The surface this nanobody covers is a largely hydrophobic patch on a Bacillales saccharopine dehydrogenase NADP binding domain-containing protein, where a helix lies alongside β-strands and loops form the rim. Every structure and outcome described here is computed, and none rests on a binding measurement.

The target sequence is: MMKQDIVVVGGYGHVGGQICKMLGDVYPGRVYAAGRRLEQAESFCQTMNGKVKPLQLTADESVDWQWLERTKLVIMCIDQESPAFARKCLMNGTHYMDISAKGSFLSQLEKLNAESCEATGVLSVGLALV

The starting nanobody is: QVQLQESGGGLVQAGGSLRLSCTYSGQTSSVFLVGWFRQAPGKERETVATILLVVGLTQYADAVKGRFTISRDNAKDTVYLEMNSLKPEDTAVYYCASLTNLLRLGGFGNWGQGTQVTVSS

Predicted structure:
Amino acid sequence: MMKQDIVVVGGYGHVGGQICKMLGDVYPGRVYAAGRRLEQAESFCQTMNGKVKPLQLTADESVDWQWLERTKLVIMCIDQESPAFARKCLMNGTHYMDISAKGSFLSQLEKLNAESCEATGVLSVGLALV
Amino acid sequence: QVQLQESGGGLVQAGGSLRLSCTYSGQTSSVFLVGWFRQAPGKERETVATILLVVGLTQYADAVKGRFTISRDNAKDTVYLEMNSLKPEDTAVYYCASLTNLLRLGGFGNWGQGTQVTVSS
């Protein structure tokens, strides 16, 4: 399956919403506003004329990761406690960009590039792919 | 396609200031992230600062934190690097670059030609 979608986690928040609006104009129909609360994602997307679609992501459940198979890039806009989600993205051949990571967590994410065996990698705001 | 052009480089005494400009043109509505990079002779190119244009989020290399400021003027399609308290170690060619095609990621894909900054002691 061809990877062509962009998933913005935290995509109906202040920062993620602005990213979704911009990317929805550039890549109409390929952008997902993702988060735990489907109704909020849906409400945000109703104002987007179909350019941005809702996606529910729940960290506390067995997650159907089939959306990763279609996803070229994940943009992470919320804080995380571990690099496990980013690692799963990279192992599925999906690029990962974190705009929230700082300090020691950013260093953990950068180490994932050394573990990658594909043309995927971690890109954070302030760093080129290493 | 996006084209970038740097300006504002030059010779400055240590402790001085310079302001670099990066003007981008072409398909400018697709510019997602802009960065300043530098390369001194015999060294690898390094990231100096980046800005996420849509929301204004910035990141800096440790070596320049507190001395350099990246900023944007989206109406003029321009990103600035204000460099204060310059040190001889800041001497390098400075490049701006953009990340625009998120579906073909491989790093920053559009680069300017560079501008020389020389800091004399």
């Amino acid at each position: 399956m061809m990877k062509q979608d962009i998933v913005v986690v935290g995509g109906y928040g202040h920062v993620g919403g602005q990213i979704c609006k911009m990317l929805g104009d550039v890549y109409p129909g390929r952008v997902y506003a993702a988060g735990r609360r489907l109704e909020q994602a849906e409400s945000f997307c109703q104002t987007m004329n179909g350019k941005v679609k809702p996606l529910q992501l729940t960290a506390d459940e067995s997650v159907d990761w089939q959306w990763l198979e279609r996803t070229k890039l994940v943009i992470m806009c919320i804080d995380q406690e571990s690099p496990a989600f980013a690692r799963k993205c990279l192992m599925n051949g999906t690029h990962y960009m974190d705009i929230s990571a700082k300090g020691s967590f950013l260093s953990q994410l950068e180490k994932l590039n050394a573990e990658s065996c594909e043309a995927t990698g971690v890109l954070s705001v302030g760093l080129a792919l290493v | 396609q996006v084209q970038l052009q740097e300006s504002g480089g030059g010779l400055v005494q240590a402790g001085g200031s310079l302001r670099l400009s990066c003007t981008y043109s072409g398909q400018t509505s697709s510019v997602f992230l802009v960065g300043w990079f530098r390369q001194a002779p015999g060294k690898e190119r390094e990231t100096v600062a980046t800005i996420l244009l849509v929301v204004g989020l910035t990141q800096y290399a440790d070596a320049v934190k507190g001395r350099f400021t990246i900023s944007r003027d989206n109406a003029k399609d321009t990103v600035y690097l204000e460099m204060n308290s310059l040190k001889p170690e800041d001497t390098a060619v400075y490049y701006c670059a953009s990340l625009t095609n998120l579906l073909r990621l491989g790093g920053f894909g559009n680069w300017g030609q560079g501008t020389q900054v020389t800091v004399s002691s």

Numbering runs sequentially along each chain rather than by an antibody scheme. Mutated residues always belong to the binder, and the partners they touch belong to the target. Each variant is built on and compared with the running best, initially the starting nanobody.

The first variant is p.Leu99Asp + p.Leu102Trp, both in CDR3. Leu99 grazes Met97 and Leu123, while Leu102 nestles among Ile6, Leu23, Tyr27 and Leu73 and makes a backbone hydrogen bond to Tyr27. Provided both mutations are present, the binder's hold is predicted to loosen greatly. No reliable pose emerges; a buried charge, an oversized indole or both could be responsible.

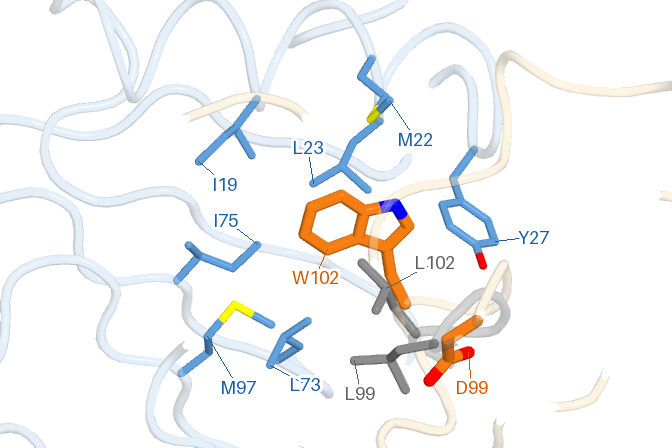
Binder mutations p.Leu99Asp + p.Leu102Trp near target Leu23, Tyr27 and Met97, with old side chains gray, new ones orange and target residues blue. Each close-up shows one of several predicted models, with close polar atoms joined by dashes; the text counts only contacts that most of the models share.

In p.Ser30Leu + p.Leu105Val, Ser30 of CDR1 starts out skimming Met22 and Val26, and Leu105 of CDR3 rests on Leu73 and His95. The pair makes predicted binding essentially no different and is not kept. Leu30 settles on Val26, while Val105 retains only His95, so a gain may offset a loss.

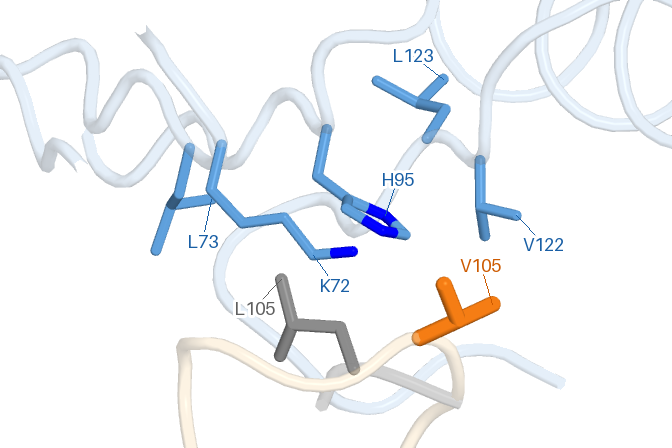
Mutation p.Leu105Val beside target Leu73 and His95.

With p.Thr50Asn + p.Leu103Val, the residues replaced are Thr50 of CDR2, which brushes Val125, Gly126 and Leu127, and Leu103 of CDR3, which lies against Ile6, Tyr27 and Lys72 with a backbone hydrogen bond to that lysine. Swap these in and the nanobody ends up a far weaker predicted binder. It cannot be placed confidently, so contacts do not reveal why.

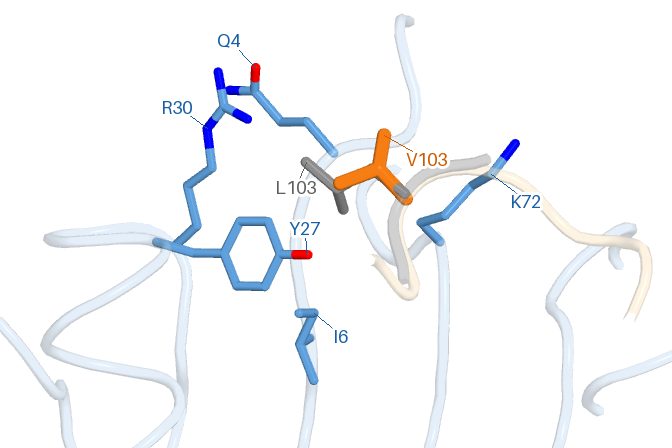
Mutation p.Leu103Val, overlaid on the earlier pose, near target Ile6, Tyr27 and Lys72.

The variant p.Leu52Met + p.Leu103Val changes the same Leu103 along with Leu52 of CDR2, which touches Ile19 and Ile99. With these present, the modelled hold loosens. The pose shifts, and Met52 keeps the leucine's partners, but Val103 meets Gln4 and Tyr27 while losing Ile6 and Lys72. Valine is probably too short for this site.

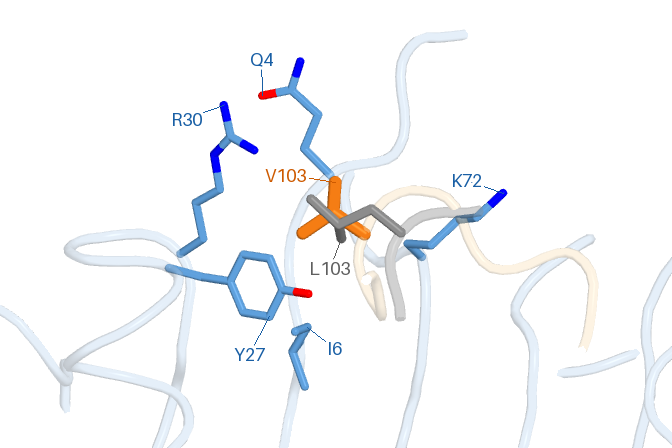
Mutation p.Leu103Val with target Gln4, Ile6 and Tyr27.

In p.Thr50Asn + p.Leu103Met, the lightly engaged Thr50 changes again, as does the leucine against Ile6, Tyr27 and Lys72. This combination makes predicted binding stronger and becomes the running best. Asn50 only grazes Val125, whereas Met103 spans Gln4, Ile6 and Tyr27 and preserves the backbone bond to Lys72. Only position 103 separates this variant from p.Thr50Asn + p.Leu103Val, so methionine is favored over valine, plausibly for its flexible reach.

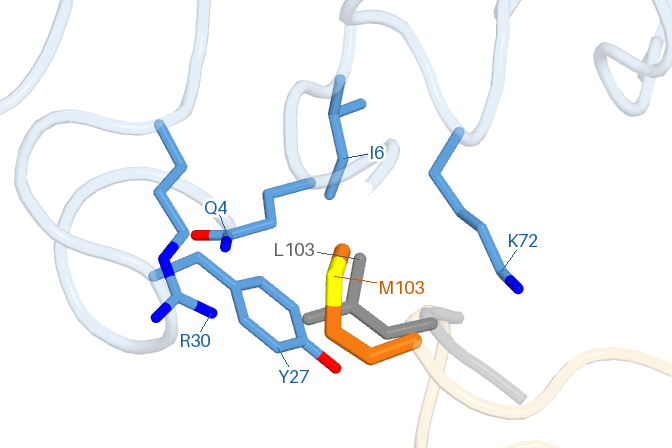
Mutation p.Leu103Met among target Gln4, Ile6, Tyr27 and Lys72.

Next, p.Phe32Met + p.Leu105Ile replaces a CDR1 ring seated among Ile19, Met22, Leu23 and Met97, and the leucine on Leu73 and His95. Swap them in and the binder is expected to end up much weaker. No dependable pose is found; losing the rigid ring or moving the leucine's branch point may spoil the fit.

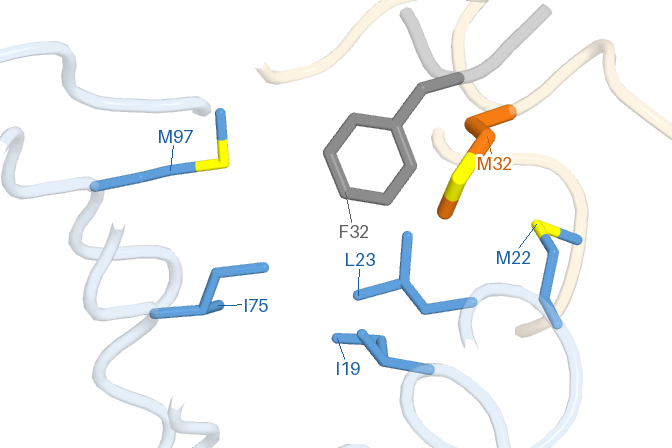
Mutation p.Phe32Met facing target Ile19, Met22, Leu23 and Met97.

The CDR3 variant p.Thr100Ala + p.Asn101Ala alters two neighbors of target Tyr27: Thr100 makes a backbone hydrogen bond to it, and Asn101 just reaches it. Provided both alanines are present, the computed hold slackens sharply, and the pose is uncertain. Alanine retains the backbone groups, so the original side chains may help shape the loop.

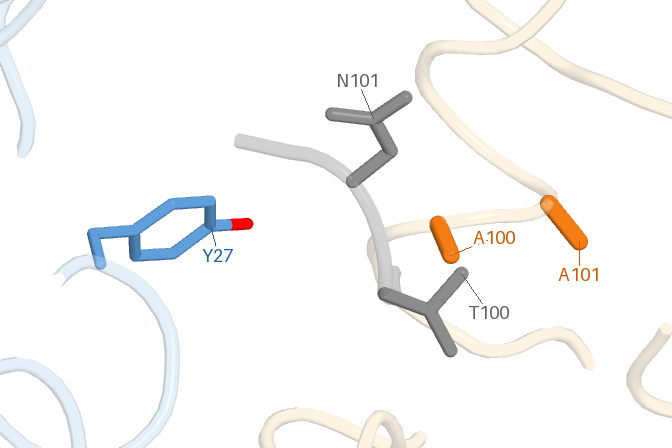
Mutations p.Thr100Ala + p.Asn101Ala, overlaid on the earlier pose, beside target Tyr27.

In p.Val54Tyr + p.Arg104Gln, Val54 of CDR2 initially leans on Gln18, Ile19 and Met22 of the helix, while Arg104 of CDR3 has no lasting partner. The pair makes modelled binding far weaker. Tyr54 keeps only Met22, and Gln104 scarcely meets Lys72. Binder Phe32 also loses Ile19, and binder Thr100 its bond to Tyr27, suggesting that the bulky tyrosine may unseat neighboring loops.

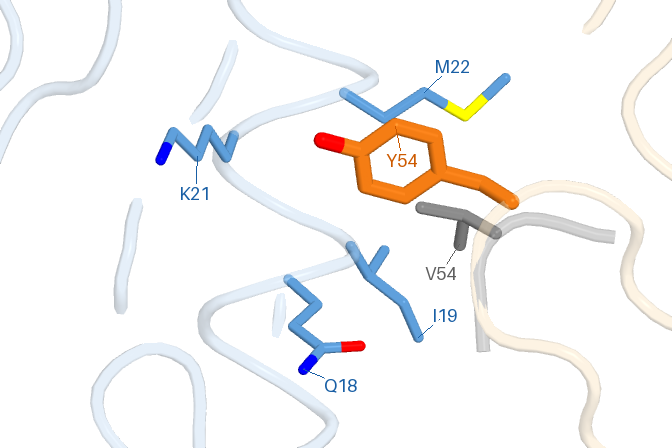
Mutation p.Val54Tyr alongside target Gln18, Ile19 and Met22.

The variant p.Thr100Pro + p.Leu105Ile revisits the threonine bonded to Tyr27 and the leucine covering Leu73 and His95. Introduce both and the nanobody ends up far weaker in prediction, without a credible pose. Proline restricts the backbone and removes its amide hydrogen, although Ile105, shared with an earlier setback, may also contribute.

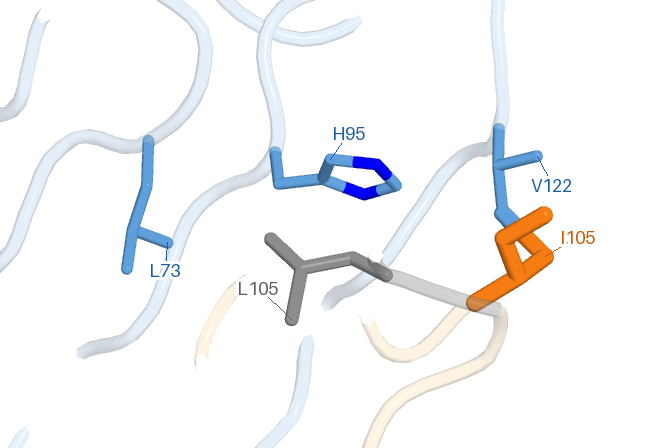
Mutation p.Leu105Ile near target Leu73, His95 and Val122.

With p.Leu57Lys + p.Leu102Ile, the changes fall on a CDR2 leucine touching Ile99 and the CDR3 leucine among Ile6, Leu23, Tyr27 and Leu73. When both are present, the hold is expected to loosen. Lys57 still touches Ile99, but Ile102 misses Ile6. Binder Asn101 gains a hydrogen bond to Tyr27 as binder Thr100 loses its own, and binder Phe32 and Leu105 part from Ile19 and Leu73, respectively. Branching nearer the backbone at 102 may disturb the surrounding packing.

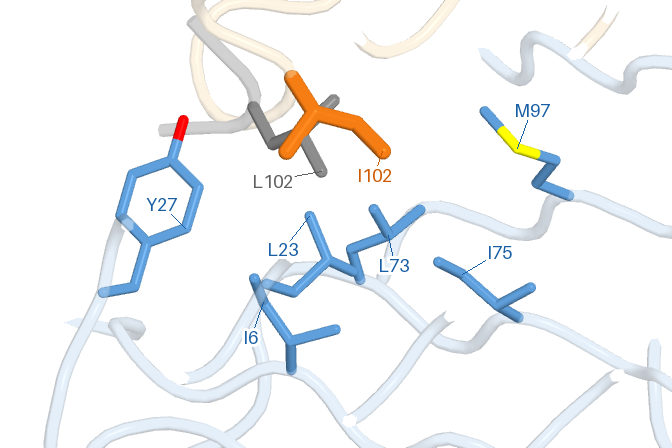
Mutation p.Leu102Ile amid target Ile6, Leu23, Tyr27 and Leu73.

In p.Phe32Tyr + p.Leu99Tyr, tyrosines replace the ring between the target helix and Met97 and the leucine grazing that methionine. Together they make predicted binding much weaker. The pose is unresolved, but burying a hydroxyl at 32 or crowding position 99 could be costly.

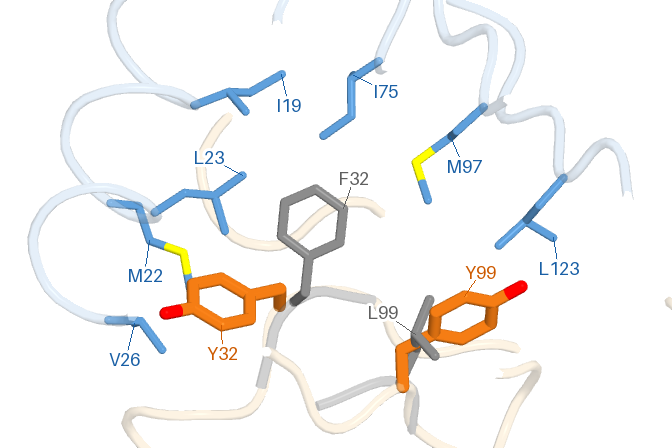
Mutations p.Phe32Tyr + p.Leu99Tyr, overlaid on the earlier pose, near target Ile19, Leu23 and Met97.

The variant p.Leu99Tyr + p.Leu102Phe puts rings in place of the leucine skimming Met97 and the one lodged between Leu23 and Leu73. Swap them in and the modelled binder ends up far weaker, with no trustworthy placement. The space may be too tight for aromatic side chains.

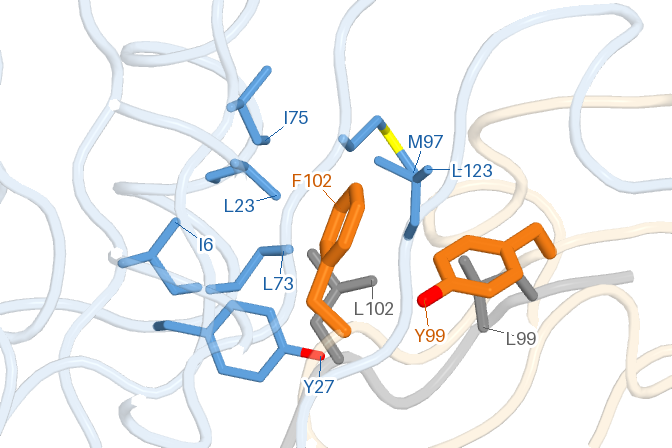
Mutations p.Leu99Tyr + p.Leu102Phe with target Leu23, Tyr27, Leu73 and Met97.

In p.Thr58Ile + p.Leu102His, that same enclosed Leu102 changes with Thr58 of CDR2, which brushes Val125. Provided these are present, the predicted hold loosens severely. No pose is convincing, though a polar imidazole seems ill suited to the leucine's oily surroundings.

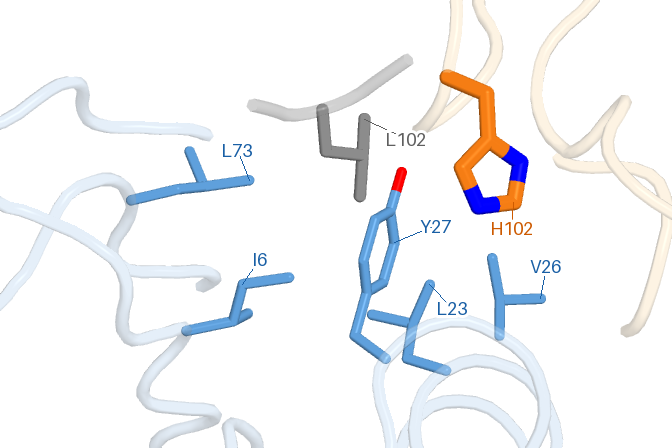
Mutation p.Leu102His, overlaid on the earlier pose, among target Ile6, Leu23, Tyr27 and Leu73.

The CDR1 variant p.Val31Arg + p.Phe32Ala replaces a valine at the edge of Met22 and the ring contacting Ile19, Met22, Leu23 and Met97. These mutations make computed binding far weaker and leave the pose in doubt. Alanine probably leaves a hydrophobic hollow unfilled, though the arginine's effect cannot be separated.

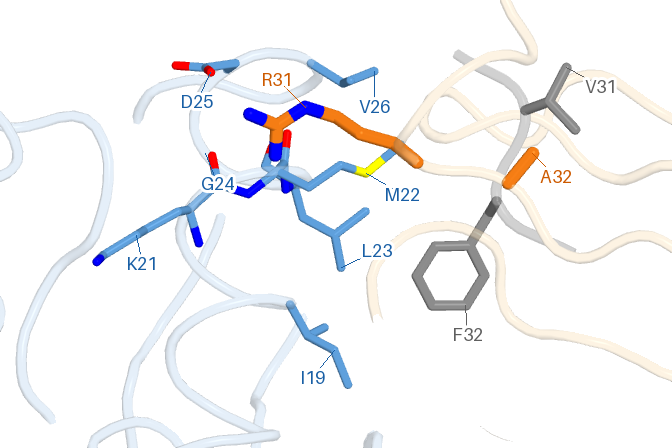
Mutations p.Val31Arg + p.Phe32Ala, overlaid on the earlier pose, beside target Ile19, Met22 and Leu23.

With p.Leu57Arg + p.Asn101Asp, charges replace the leucine against Ile99 and the asparagine brushing Tyr27. Swap them in and the nanobody ends up a stronger predicted binder, becoming the running best. Arg57 hydrogen-bonds to the backbone of Ile99, while Asp101 still only grazes Tyr27. An arginine donor suits a loop carbonyl and could explain the gain, but neither mutation is tested alone. Binder Gln59 meanwhile loses contact with Val125.

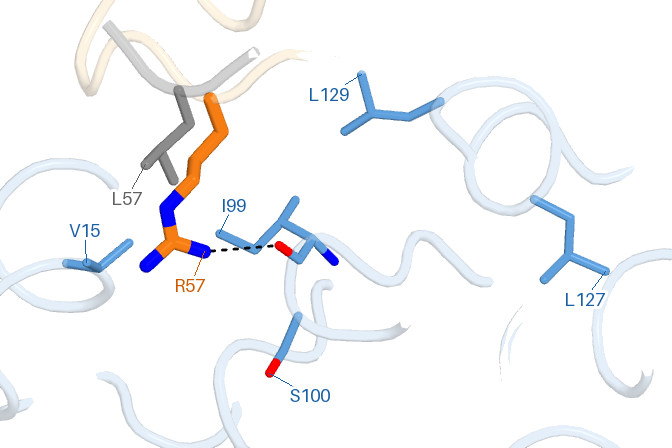
Mutation p.Leu57Arg near target Ile99, Ser100 and Leu127.

In p.Asn50Ile + p.Leu53Pro, both in CDR2, Asn50 by now lightly touches Leu129, and Leu53 has no steady partner. Provided both mutations are present, the hold is predicted to tighten, and they are kept. Ile50 rests against Leu127, Pro53 makes no lasting contact, and binder Val54 loses Ile19. New hydrophobic packing, a loop stiffened by proline or both may account for the improvement.

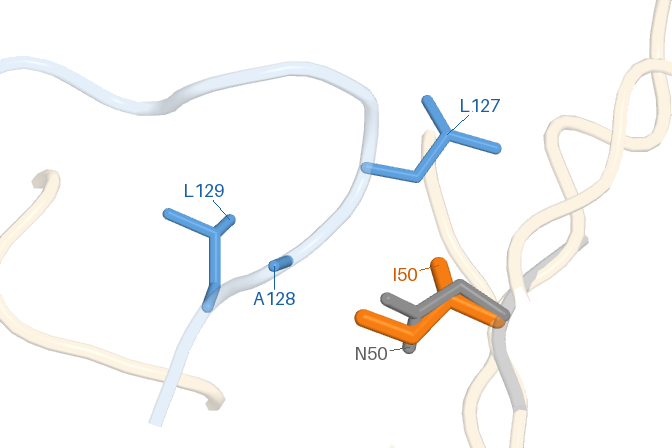
Mutation p.Asn50Ile beside target Leu127, Ala128 and Leu129.

The overall best carries p.Thr50Ile + p.Leu53Pro + p.Leu57Arg + p.Asn101Asp + p.Leu103Met. Its interface is confidently modelled, and it is predicted to bind far better than the start.

Its sequence is: QVQLQESGGGLVQAGGSLRLSCTYSGQTSSVFLVGWFRQAPGKERETVAIILPVVGRTQYADAVKGRFTISRDNAKDTVYLEMNSLKPEDTAVYYCASLTDLMRLGGFGNWGQGTQVTVSS

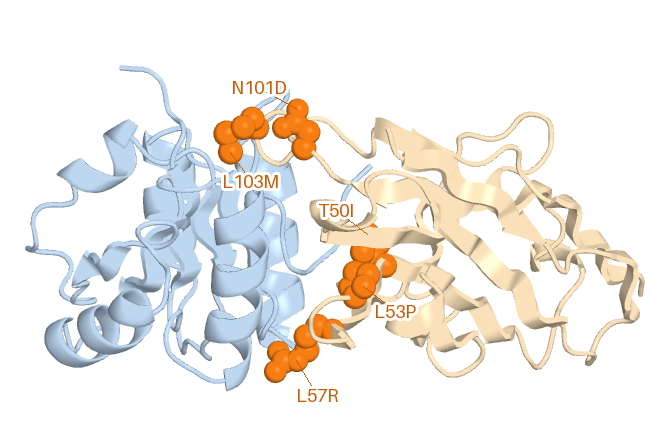
The final complex, with the target pale blue, the binder pale orange and side chains that differ from the start as orange spheres.

The predictions favor a binder with closely fitted nonpolar side chains at its center: phenylalanine at 32 against target Ile19, Met22, Leu23, Ile75 and Met97, leucine at 102 between helix and strands, and methionine at 103 reaching target Gln4 and Ile6. Backbone hydrogen bonds tie binder Thr100 and Leu102 to target Tyr27, and binder Met103 to target Lys72. Binder Leu52, Val54 and Val55 line the helix, and Leu105 covers target Leu73 and His95. Along the target's loops, the favored design offers Ile50 to Leu127 and hydrogen bonds from Arg57 and Gln59 to the backbone. Because mutations come in pairs, the cautions are inferences: avoid shrinking or hydroxylating the ring at 32, placing bulky or polar groups at 99 or 102, putting a large ring at 54, introducing β-branching at 102 or 103, and replacing Thr100 with alanine or proline.